Client: The target is a GatB/YqeY domain-containing protein from unclassified Candidatus Omnitrophota.

Target sequence: MTLEKKIENEVKTALKNGDKIKVSTLRMLKADIANARLTGEKRDLKETDILKIVQRQIKQHKDSIEQFEKGKRQDLVEKEKKELLILQGYMPEQLSDQELENIISETVSELGATGKKEMGKVIKAVMEKTKGRAEGKKVSQIASGLLSHSGASHDKDSDTKKG

Starting minibinder: DRERREERREEIQFLRQALRRYLRRASNARLFLNNGGVDPEEQRDLQAELREYVREIARLLAQLRREERHDDGDGGDLFRDLRRALRRVLARV

Folding the sequences together gives this model.
Amino acid sequence: MTLEKKIENEVKTALKNGDKIKVSTLRMLKADIANARLTGEKRDLKETDILKIVQRQIKQHKDSIEQFEKGKRQDLVEKEKKELLILQGYMPEQLSDQELENIISETVSELGATGKKEMGKVIKAVMEKTKGRAEGKKVSQIASGLLSHSGASHDKDSDTKKG
Amino acid sequence: DRERREERREEIQFLRQALRRYLRRASNARLFLNNGGVDPEEQRDLQAELREYVREIARLLAQLRREERHDDGDGGDLFRDLRRALRRVLARV
């Protein structure tokens, strides 16, 4: 059963169960999926594309919770938290920081990436390998650290022509 | 006074984010209603959900208008943009 079909079935189940929060949460997810087909590149969405949409909504909910807590809007915070938990249930088990670091380091080596110029290439490859098991922000942070250090100026040209 | 202006600016940021989220929810619910393919039970639930989103948007817009009047007077560009977006959600087919 595809992820999109699972979401469709769970909307119907939630509606029958009177779970209004889950219905509204999953409808927002369905709407973003449909919108991505209509306004984006107008191509078939792979499961990884749908997982990116879920991750984006998760991030939006986390950002909203943080800001609503600062503004002491507890009614909004509680609703956002319930929705966040529902969305998180669709994500595969996330990679640990160490597992992710290993994958990013391996990808940097495979691509021969030496500097931040190649950051986008590295991030794209890592997101494909991890298939929704890593947040893009965390990947970007780790990759930036690796490419800054590896691209530091190990002064290759100082070795040439020694002599 | 300076602290009061910063608090107002933060409140406007919170209101902006909440309004954007509810406007997206309302817009997407309207899309499902307009494009069809939902059974009557789901249609009724979508209509109820849309009404709730519109109600929340109206409350948040009123709050935003009060905060912007203290900050800029005439410069309610964000308020006008969001109200226009709400009208598009309401004025569909």

Consultant: All structures and binding effects here are computed predictions, not experimental measurements.

Client: The first variant changes the binder's phenylalanine 32 to tyrosine and aspartate 71 to threonine. Phe32, in helix 1, rests against target Arg27, Lys30 and Ala31; Asp71, in a loop, has no lasting target contact. Is binding lower or higher afterward?

Consultant: Higher, by prediction, so this becomes the reference, the design we build on. Tyr32 touches only target Arg27, and binder Arg21 gains contact with target Phe68. Binder Asn28 leaves target Ala31, and binder Asp45 leaves target Leu15 and Arg27. These changes don't readily explain the gain, and neither substitution can be credited alone.

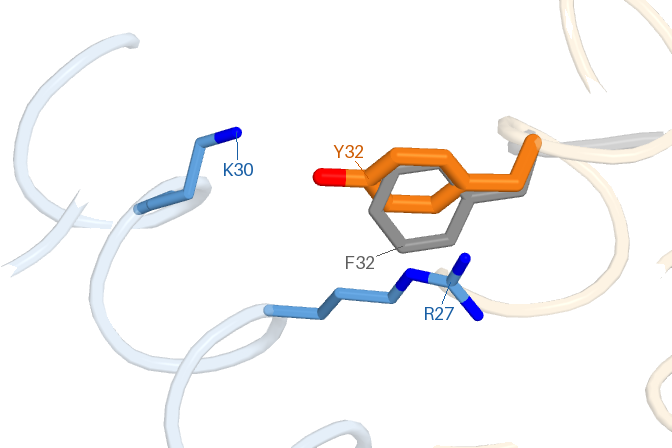
Phenylalanine 32 to tyrosine, superimposed, with the old side chain gray, the new one orange, and target Arg27 and Lys30 blue. Each close-up shows one of several predicted models, with close polar atoms joined by dashes; the description keeps to bonds found in a majority of the models.

Client: Next, in helix 1: alanine 18 to serine, arginine 21 to glutamine, arginine 24 to isoleucine and tyrosine 32 to methionine. On the target, Ala18 touches Phe68; Arg21 meets Phe68, Glu80 and Glu83; Arg24 meets Met28 and Gln60; and Tyr32 touches Arg27. Would this variant lose its grip?

Consultant: Yes, its predicted grip loosens greatly, and the reference stays. No reliable bound arrangement emerges. Removing Arg21's charge beside two target glutamates is a plausible cause, though any of the four substitutions could contribute.

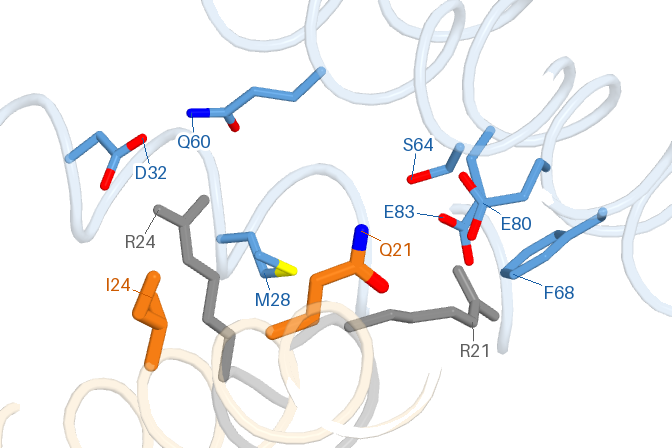
Arginine 21 to glutamine and arginine 24 to isoleucine, near target Met28, Asp32, Glu80 and Glu83.

Client: Binder Arg25, in helix 1, lies against target Met28 and forms salt bridges with Glu80 and Glu83. Tighter or looser binding after changing arginine 25 to lysine?

Consultant: Tighter in the model, making this the new reference. Lys25 keeps both salt bridges but leaves Met28, while binder Arg21 gains packing and a hydrogen bond with target His61. Perhaps lysine's smaller tip supplies the charge while leaving its neighbor more room.

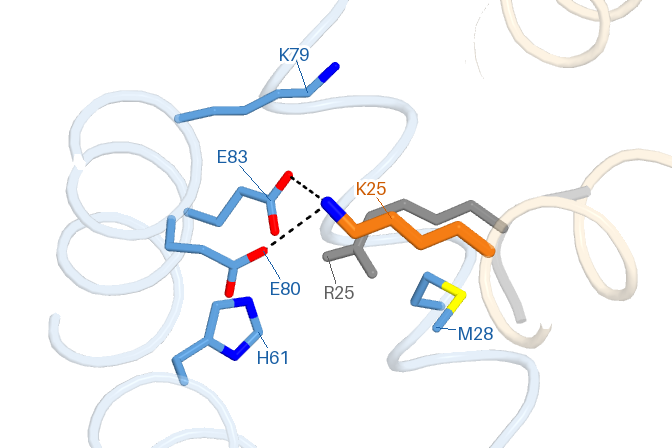
Arginine 25 to lysine, with target Met28, His61, Glu80 and Glu83.

Client: Binder Asn28, a helical turn along, touches target Met28. Is binding lower or higher after changing asparagine 28 to aspartate?

Consultant: Predicted binding is much lower, so Asn28 stays. The binder finds no convincing placement. Since the two side chains are nearly the same shape, I suspect the new negative charge, possibly repelled by target Asp32, or the loss of a hydrogen bond donor.

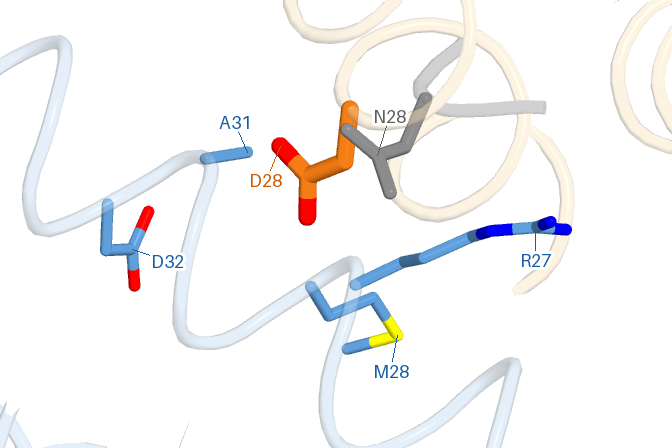
Asparagine 28 to aspartate, beside target Arg27, Met28, Ala31 and Asp32.

Client: Binder Glu7, early in helix 1, has no persistent partner on the target. Would changing glutamate 7 to glutamine cost any grip?

Consultant: No, the computed grip stays about the same, and the reference keeps Glu7. Gln7 finds no steady partner either, which probably explains why removing the charge matters little here.

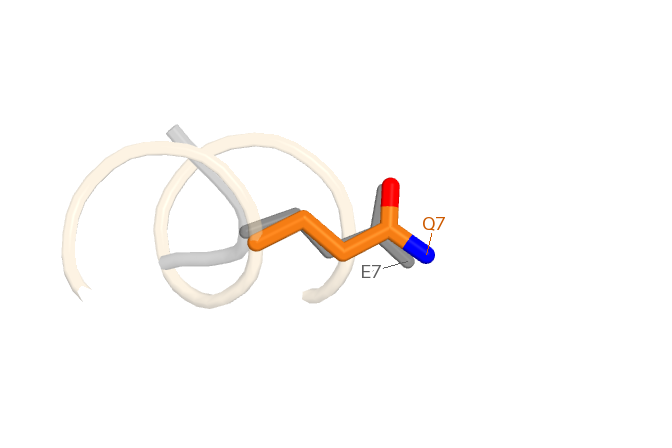
Glutamate 7 to glutamine, with no target residue near enough to show.

Client: Now glutamine 13 to tyrosine, phenylalanine 14 to leucine, glutamine 17 to valine and arginine 21 to tyrosine, all in helix 1. Gln13 grazes target Gln67, and Phe14 nestles among target Phe68, Gly71, Arg73 and Leu76. Gln17 hydrogen-bonds to target Ser64, while Arg21 engages target His61, Phe68 and Glu80. Tighter or looser?

Consultant: Far looser, by prediction, and nothing carries forward. There is no dependable complex to inspect. Valine cannot make Gln17's hydrogen bond, nor tyrosine Arg21's salt bridge, so lost polar pairing is a reasonable guess.

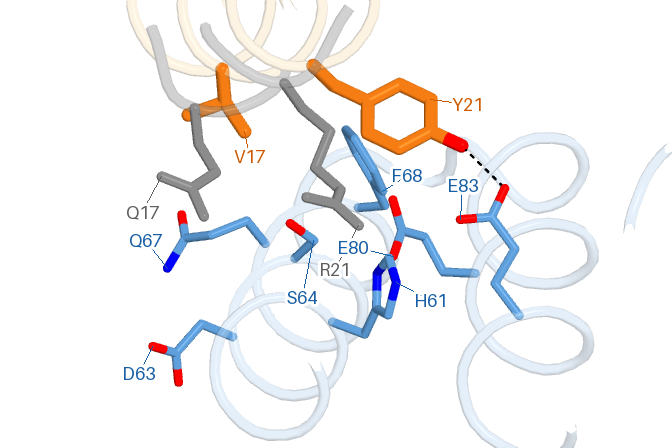
Arginine 21 to tyrosine and glutamine 17 to valine, near target His61, Ser64, Gln67 and Glu80.

Client: Another variant combines alanine 18 to glycine, arginine 21 to glutamate, glutamine 43 to arginine and glutamate 56 to threonine. Ala18 and Arg21 share target Phe68, and Arg21 pairs with target Glu80. In helix 2, Gln43 has no stable contact, while Glu56 meets target Arg73 and Leu76, near the like-charged Asp75. Is binding lower or higher?

Consultant: Much lower in the model, leaving the reference unchanged. No trustworthy binding position appears. Glutamate at 21 would face the target's own glutamates, and glycine may weaken the helix, but these effects cannot be separated.

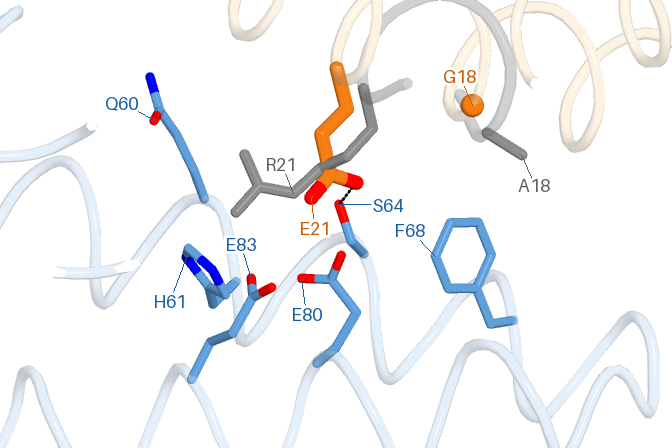
Arginine 21 to glutamate and alanine 18 to glycine, with target His61, Phe68, Glu80 and Glu83.

Client: Consider phenylalanine 14 to isoleucine, asparagine 28 to aspartate, glutamate 42 to methionine and glutamate 49 to lysine. Phe14 covers the patch around target Phe68, and Asn28 touches target Met28. In helix 2, Glu42 meets target Leu15 and pairs with Arg27, while Glu49 skims target Ser24. Would this variant lose grip?

Consultant: Yes, its expected grip loosens sharply, so it is set aside. Its placement is too uncertain to read contacts from. Asp28 is already damaging alone and could suffice; removing acidic side chains near target Arg27 may add to the harm.

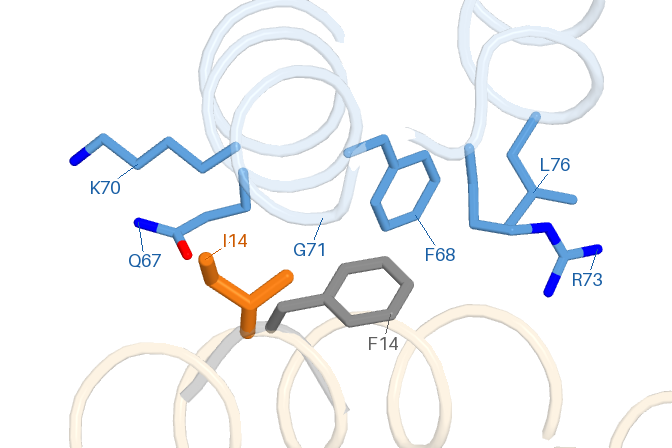
Phenylalanine 14 to isoleucine, superimposed beside target Phe68, Gly71, Arg73 and Leu76.

Client: Binder Arg21 hydrogen-bonds to target His61, leans on Phe68 and forms a salt bridge with Glu80. Tighter or looser after changing only arginine 21 to leucine?

Consultant: Looser, the prediction says, so Arg21 remains. Leu21 retains just the Phe68 contact. Salt bridges also vanish between binder Lys25 and target Glu80, and between binder Glu52 and target Lys79. Leucine apparently replaces some of arginine's nonpolar packing, but not the work of its charged tip.

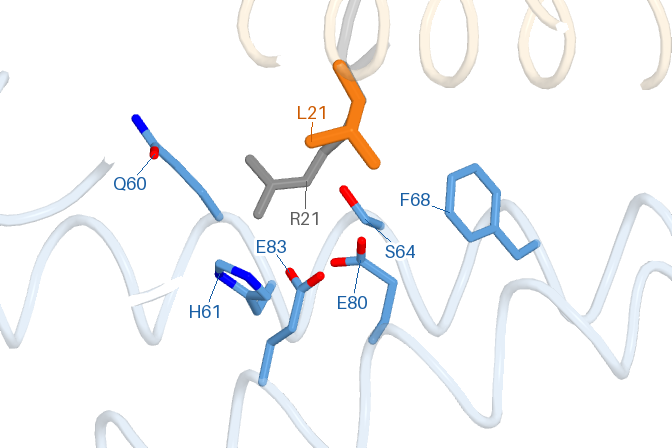
Arginine 21 to leucine, facing target His61, Phe68 and Glu80.

Client: Take glutamate 11 to methionine and phenylalanine 14 to aspartate in helix 1, with leucine 46 to phenylalanine and glutamate 56 to arginine in helix 2. On the target, Glu11 brushes Gly71, Phe14 covers the Phe68 patch, Leu46 touches Arg27, and Glu56 pairs with Arg73. Is binding lower or higher?

Consultant: Computed binding is far lower, and the reference holds. The model cannot place this variant with confidence. Possibly Asp14 brings a charge onto a partly hydrophobic patch while Arg56 repels target Arg73; neither effect is isolated.

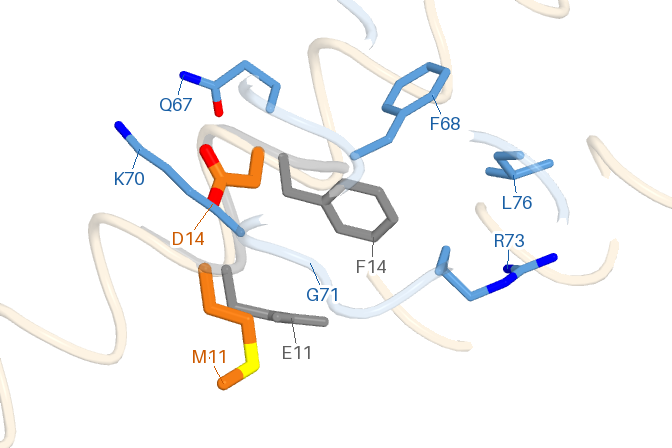
Phenylalanine 14 to aspartate and glutamate 11 to methionine, superimposed near target Phe68, Gly71 and Leu76.

Client: Binder Arg24, in helix 1, rests on target Met28 and forms a salt bridge with Asp32. Would changing arginine 24 to tyrosine loosen the grip?

Consultant: Yes, the predicted loss is large, and Arg24 is kept. Tyr24 still rests on Met28 and even hydrogen-bonds to Asp32. The partners are the same, which suggests that a neutral hydrogen bond is a poor replacement for charge pairing here.

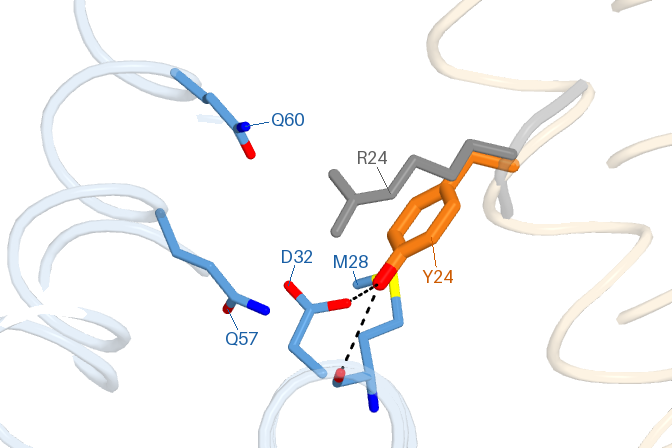
Arginine 24 to tyrosine, with target Met28, Asp32, Gln57 and Gln60.

Client: What about arginine 21 to phenylalanine with arginine 24 to glutamine? Those binder arginines pair with target Glu80 and Asp32, respectively. Tighter or looser?

Consultant: Much looser as modelled, so neither is adopted. Phe21 lies against target Glu80 without a salt bridge, and Gln24 hardly reaches target Met28 and Gln60. Binder Glu42 gains packing against target Arg27, but losing both positive charges probably outweighs that.

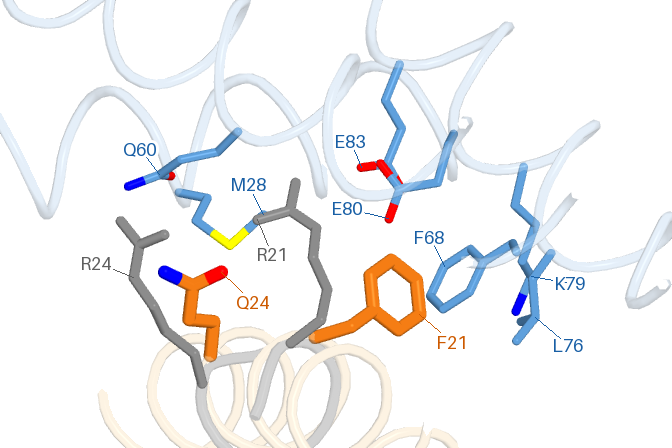
Arginine 21 to phenylalanine and arginine 24 to glutamine, near target Met28, Gln60 and Glu80.

Client: In helix 2, binder Leu46 touches target Arg27, and binder Glu49 just reaches target Ser24. Is binding lower or higher after changing leucine 46 to phenylalanine and glutamate 49 to isoleucine?

Consultant: Neither; predicted binding is essentially the same, and the reference stands. Phe46 spreads across target Arg27, Met28 and Ala31, and Ile49 meets target Ser24 and Met28. However, the binder shifts: its Arg24 and Asn28 leave Met28, and hydrogen bonds rearrange. The new packing seems to replace existing contacts with no net benefit.

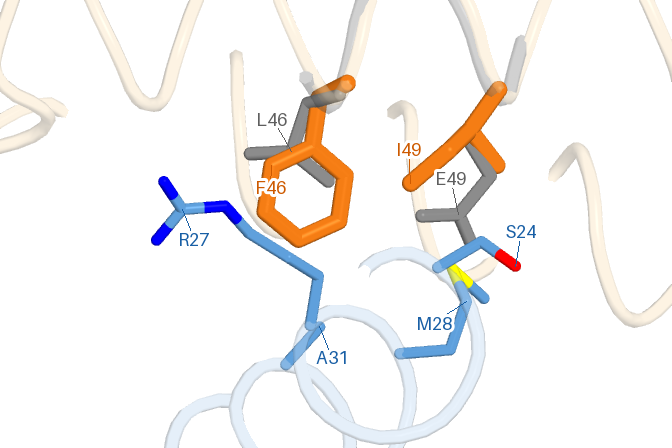
Leucine 46 to phenylalanine and glutamate 49 to isoleucine, superimposed beside target Ser24, Arg27, Met28 and Ala31.

Client: Back in helix 1: glutamate 7 to glutamine, glutamine 13 to asparagine, phenylalanine 14 to alanine and leucine 31 to phenylalanine. Glu7 and Leu31 lack steady target contacts, Gln13 grazes target Gln67, and Phe14 touches target Phe68, Gly71, Arg73 and Leu76. Would this variant lose grip?

Consultant: No, its predicted grip tightens, and it becomes the reference. Ala14 keeps only Phe68, while Asn13 and Phe31 have no lasting partners. Gln7 now hydrogen-bonds to the backbone of target Lys70 and touches Lys72, and binder Glu10 and Glu11 settle against target Lys70 and Gly71. Binder Tyr22 trades target Leu76 for a hydrogen bond to Lys79, while binder Lys25 and Glu52 lose their bridges to target Glu80 and Lys79.

A smaller residue at 14 may let the start of the helix approach the target. That would fit Gln7 doing little alone, but no single substitution can take the credit.

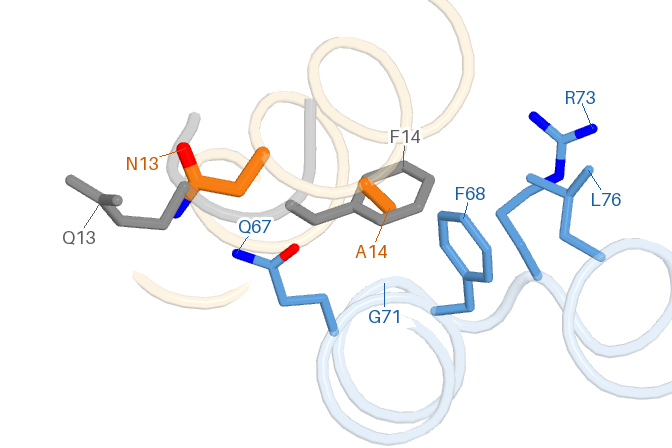
Phenylalanine 14 to alanine and glutamine 13 to asparagine, with target Gln67, Phe68, Gly71 and Leu76.

Client: Next come glutamate 10 to glutamine and lysine 25 to serine in helix 1, with glutamate 42 to glutamine and glutamine 63 to tyrosine in helix 2. On the target, Glu10 touches Lys70, Lys25 meets Met28 and Glu83, Glu42 meets Leu15 and Arg27, and Gln63 hydrogen-bonds to Arg73. Tighter or looser?

Consultant: Far looser in the prediction, so the reference is retained. No well-defined complex results. Neutralizing Lys25 and Glu42 removes salt bridges from both helices, a likely but unproven cause.

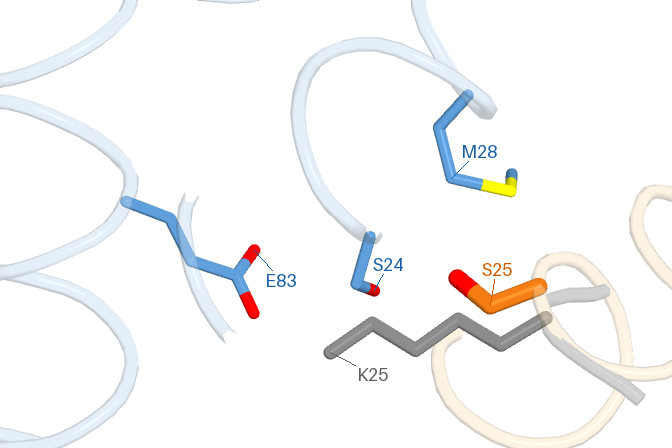
Lysine 25 to serine, superimposed near target Ser24, Met28 and Glu83.

Client: In helix 1, Glu11 touches target Gly71, while Asn28 contacts target Met28 and hydrogen-bonds to the backbone of target Arg27. Is binding lower or higher after changing glutamate 11 to asparagine and asparagine 28 to serine?

Consultant: Neither; computed binding is about the same, and the reference stays. Asn11 only brushes Gly71, Ser28 skims target Arg27, Met28 and Ala31, and binder Arg24 loses its bridge to target Asp32. The contacts don't explain this tolerance. It suggests that aspartate's problem at 28 is charge, and that the Asp32 bridge alone cannot account for Arg24's value.

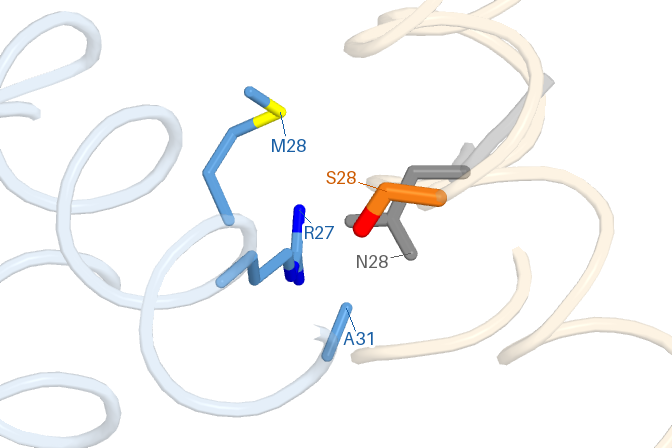
Asparagine 28 to serine, beside target Arg27, Met28 and Ala31.

Client: Which design is best overall?

Consultant: The current reference, predicted to bind far better than the start, with a confidently modelled interface. It carries Tyr32 and Thr71, then Lys25, then Gln7, Asn13, Ala14 and Phe31.

Its sequence is: DRERREQRREEINALRQALRRYLRKASNARFYLNNGGVDPEEQRDLQAELREYVREIARLLAQLRREERHTDGDGGDLFRDLRRALRRVLARV

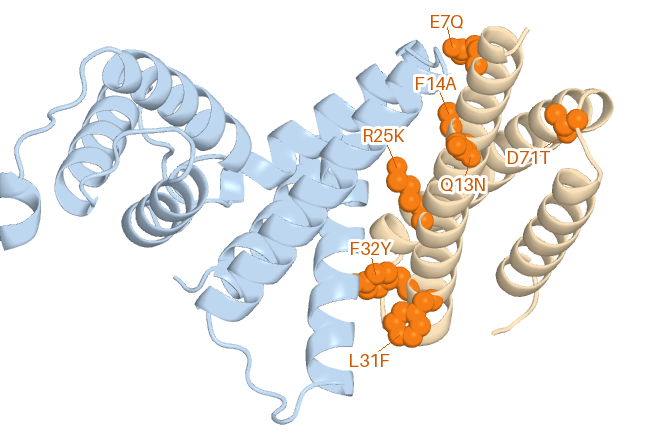
The whole final complex, with the target pale blue, the binder pale orange and side chains that differ from the start as orange spheres.

Client: What does this target want from a binder?

Consultant: The predictions favor positive side chains in the middle of helix 1: Arg21 for target His61, Glu80 and Glu83, Arg24 for target Met28 and Asp32, and lysine over arginine at 25, near target Glu83. The best design also places small Ala14 and Ala18 against target Phe68, with Gln7 and Gln17 hydrogen-bonding to target Lys70 and Ser64. On helix 2, acidic Glu42, Asp45 and Glu49 and nonpolar Leu46 surround target Arg27, although Leu46 and Glu49 tolerate joint replacement.

The predictions disfavor leucine at 21, tyrosine at 24 and aspartate at 28, where small neutral residues fit. Less directly, they warn against stripping away charged partners in combination, or expecting extra hydrophobic contact alone to strengthen binding.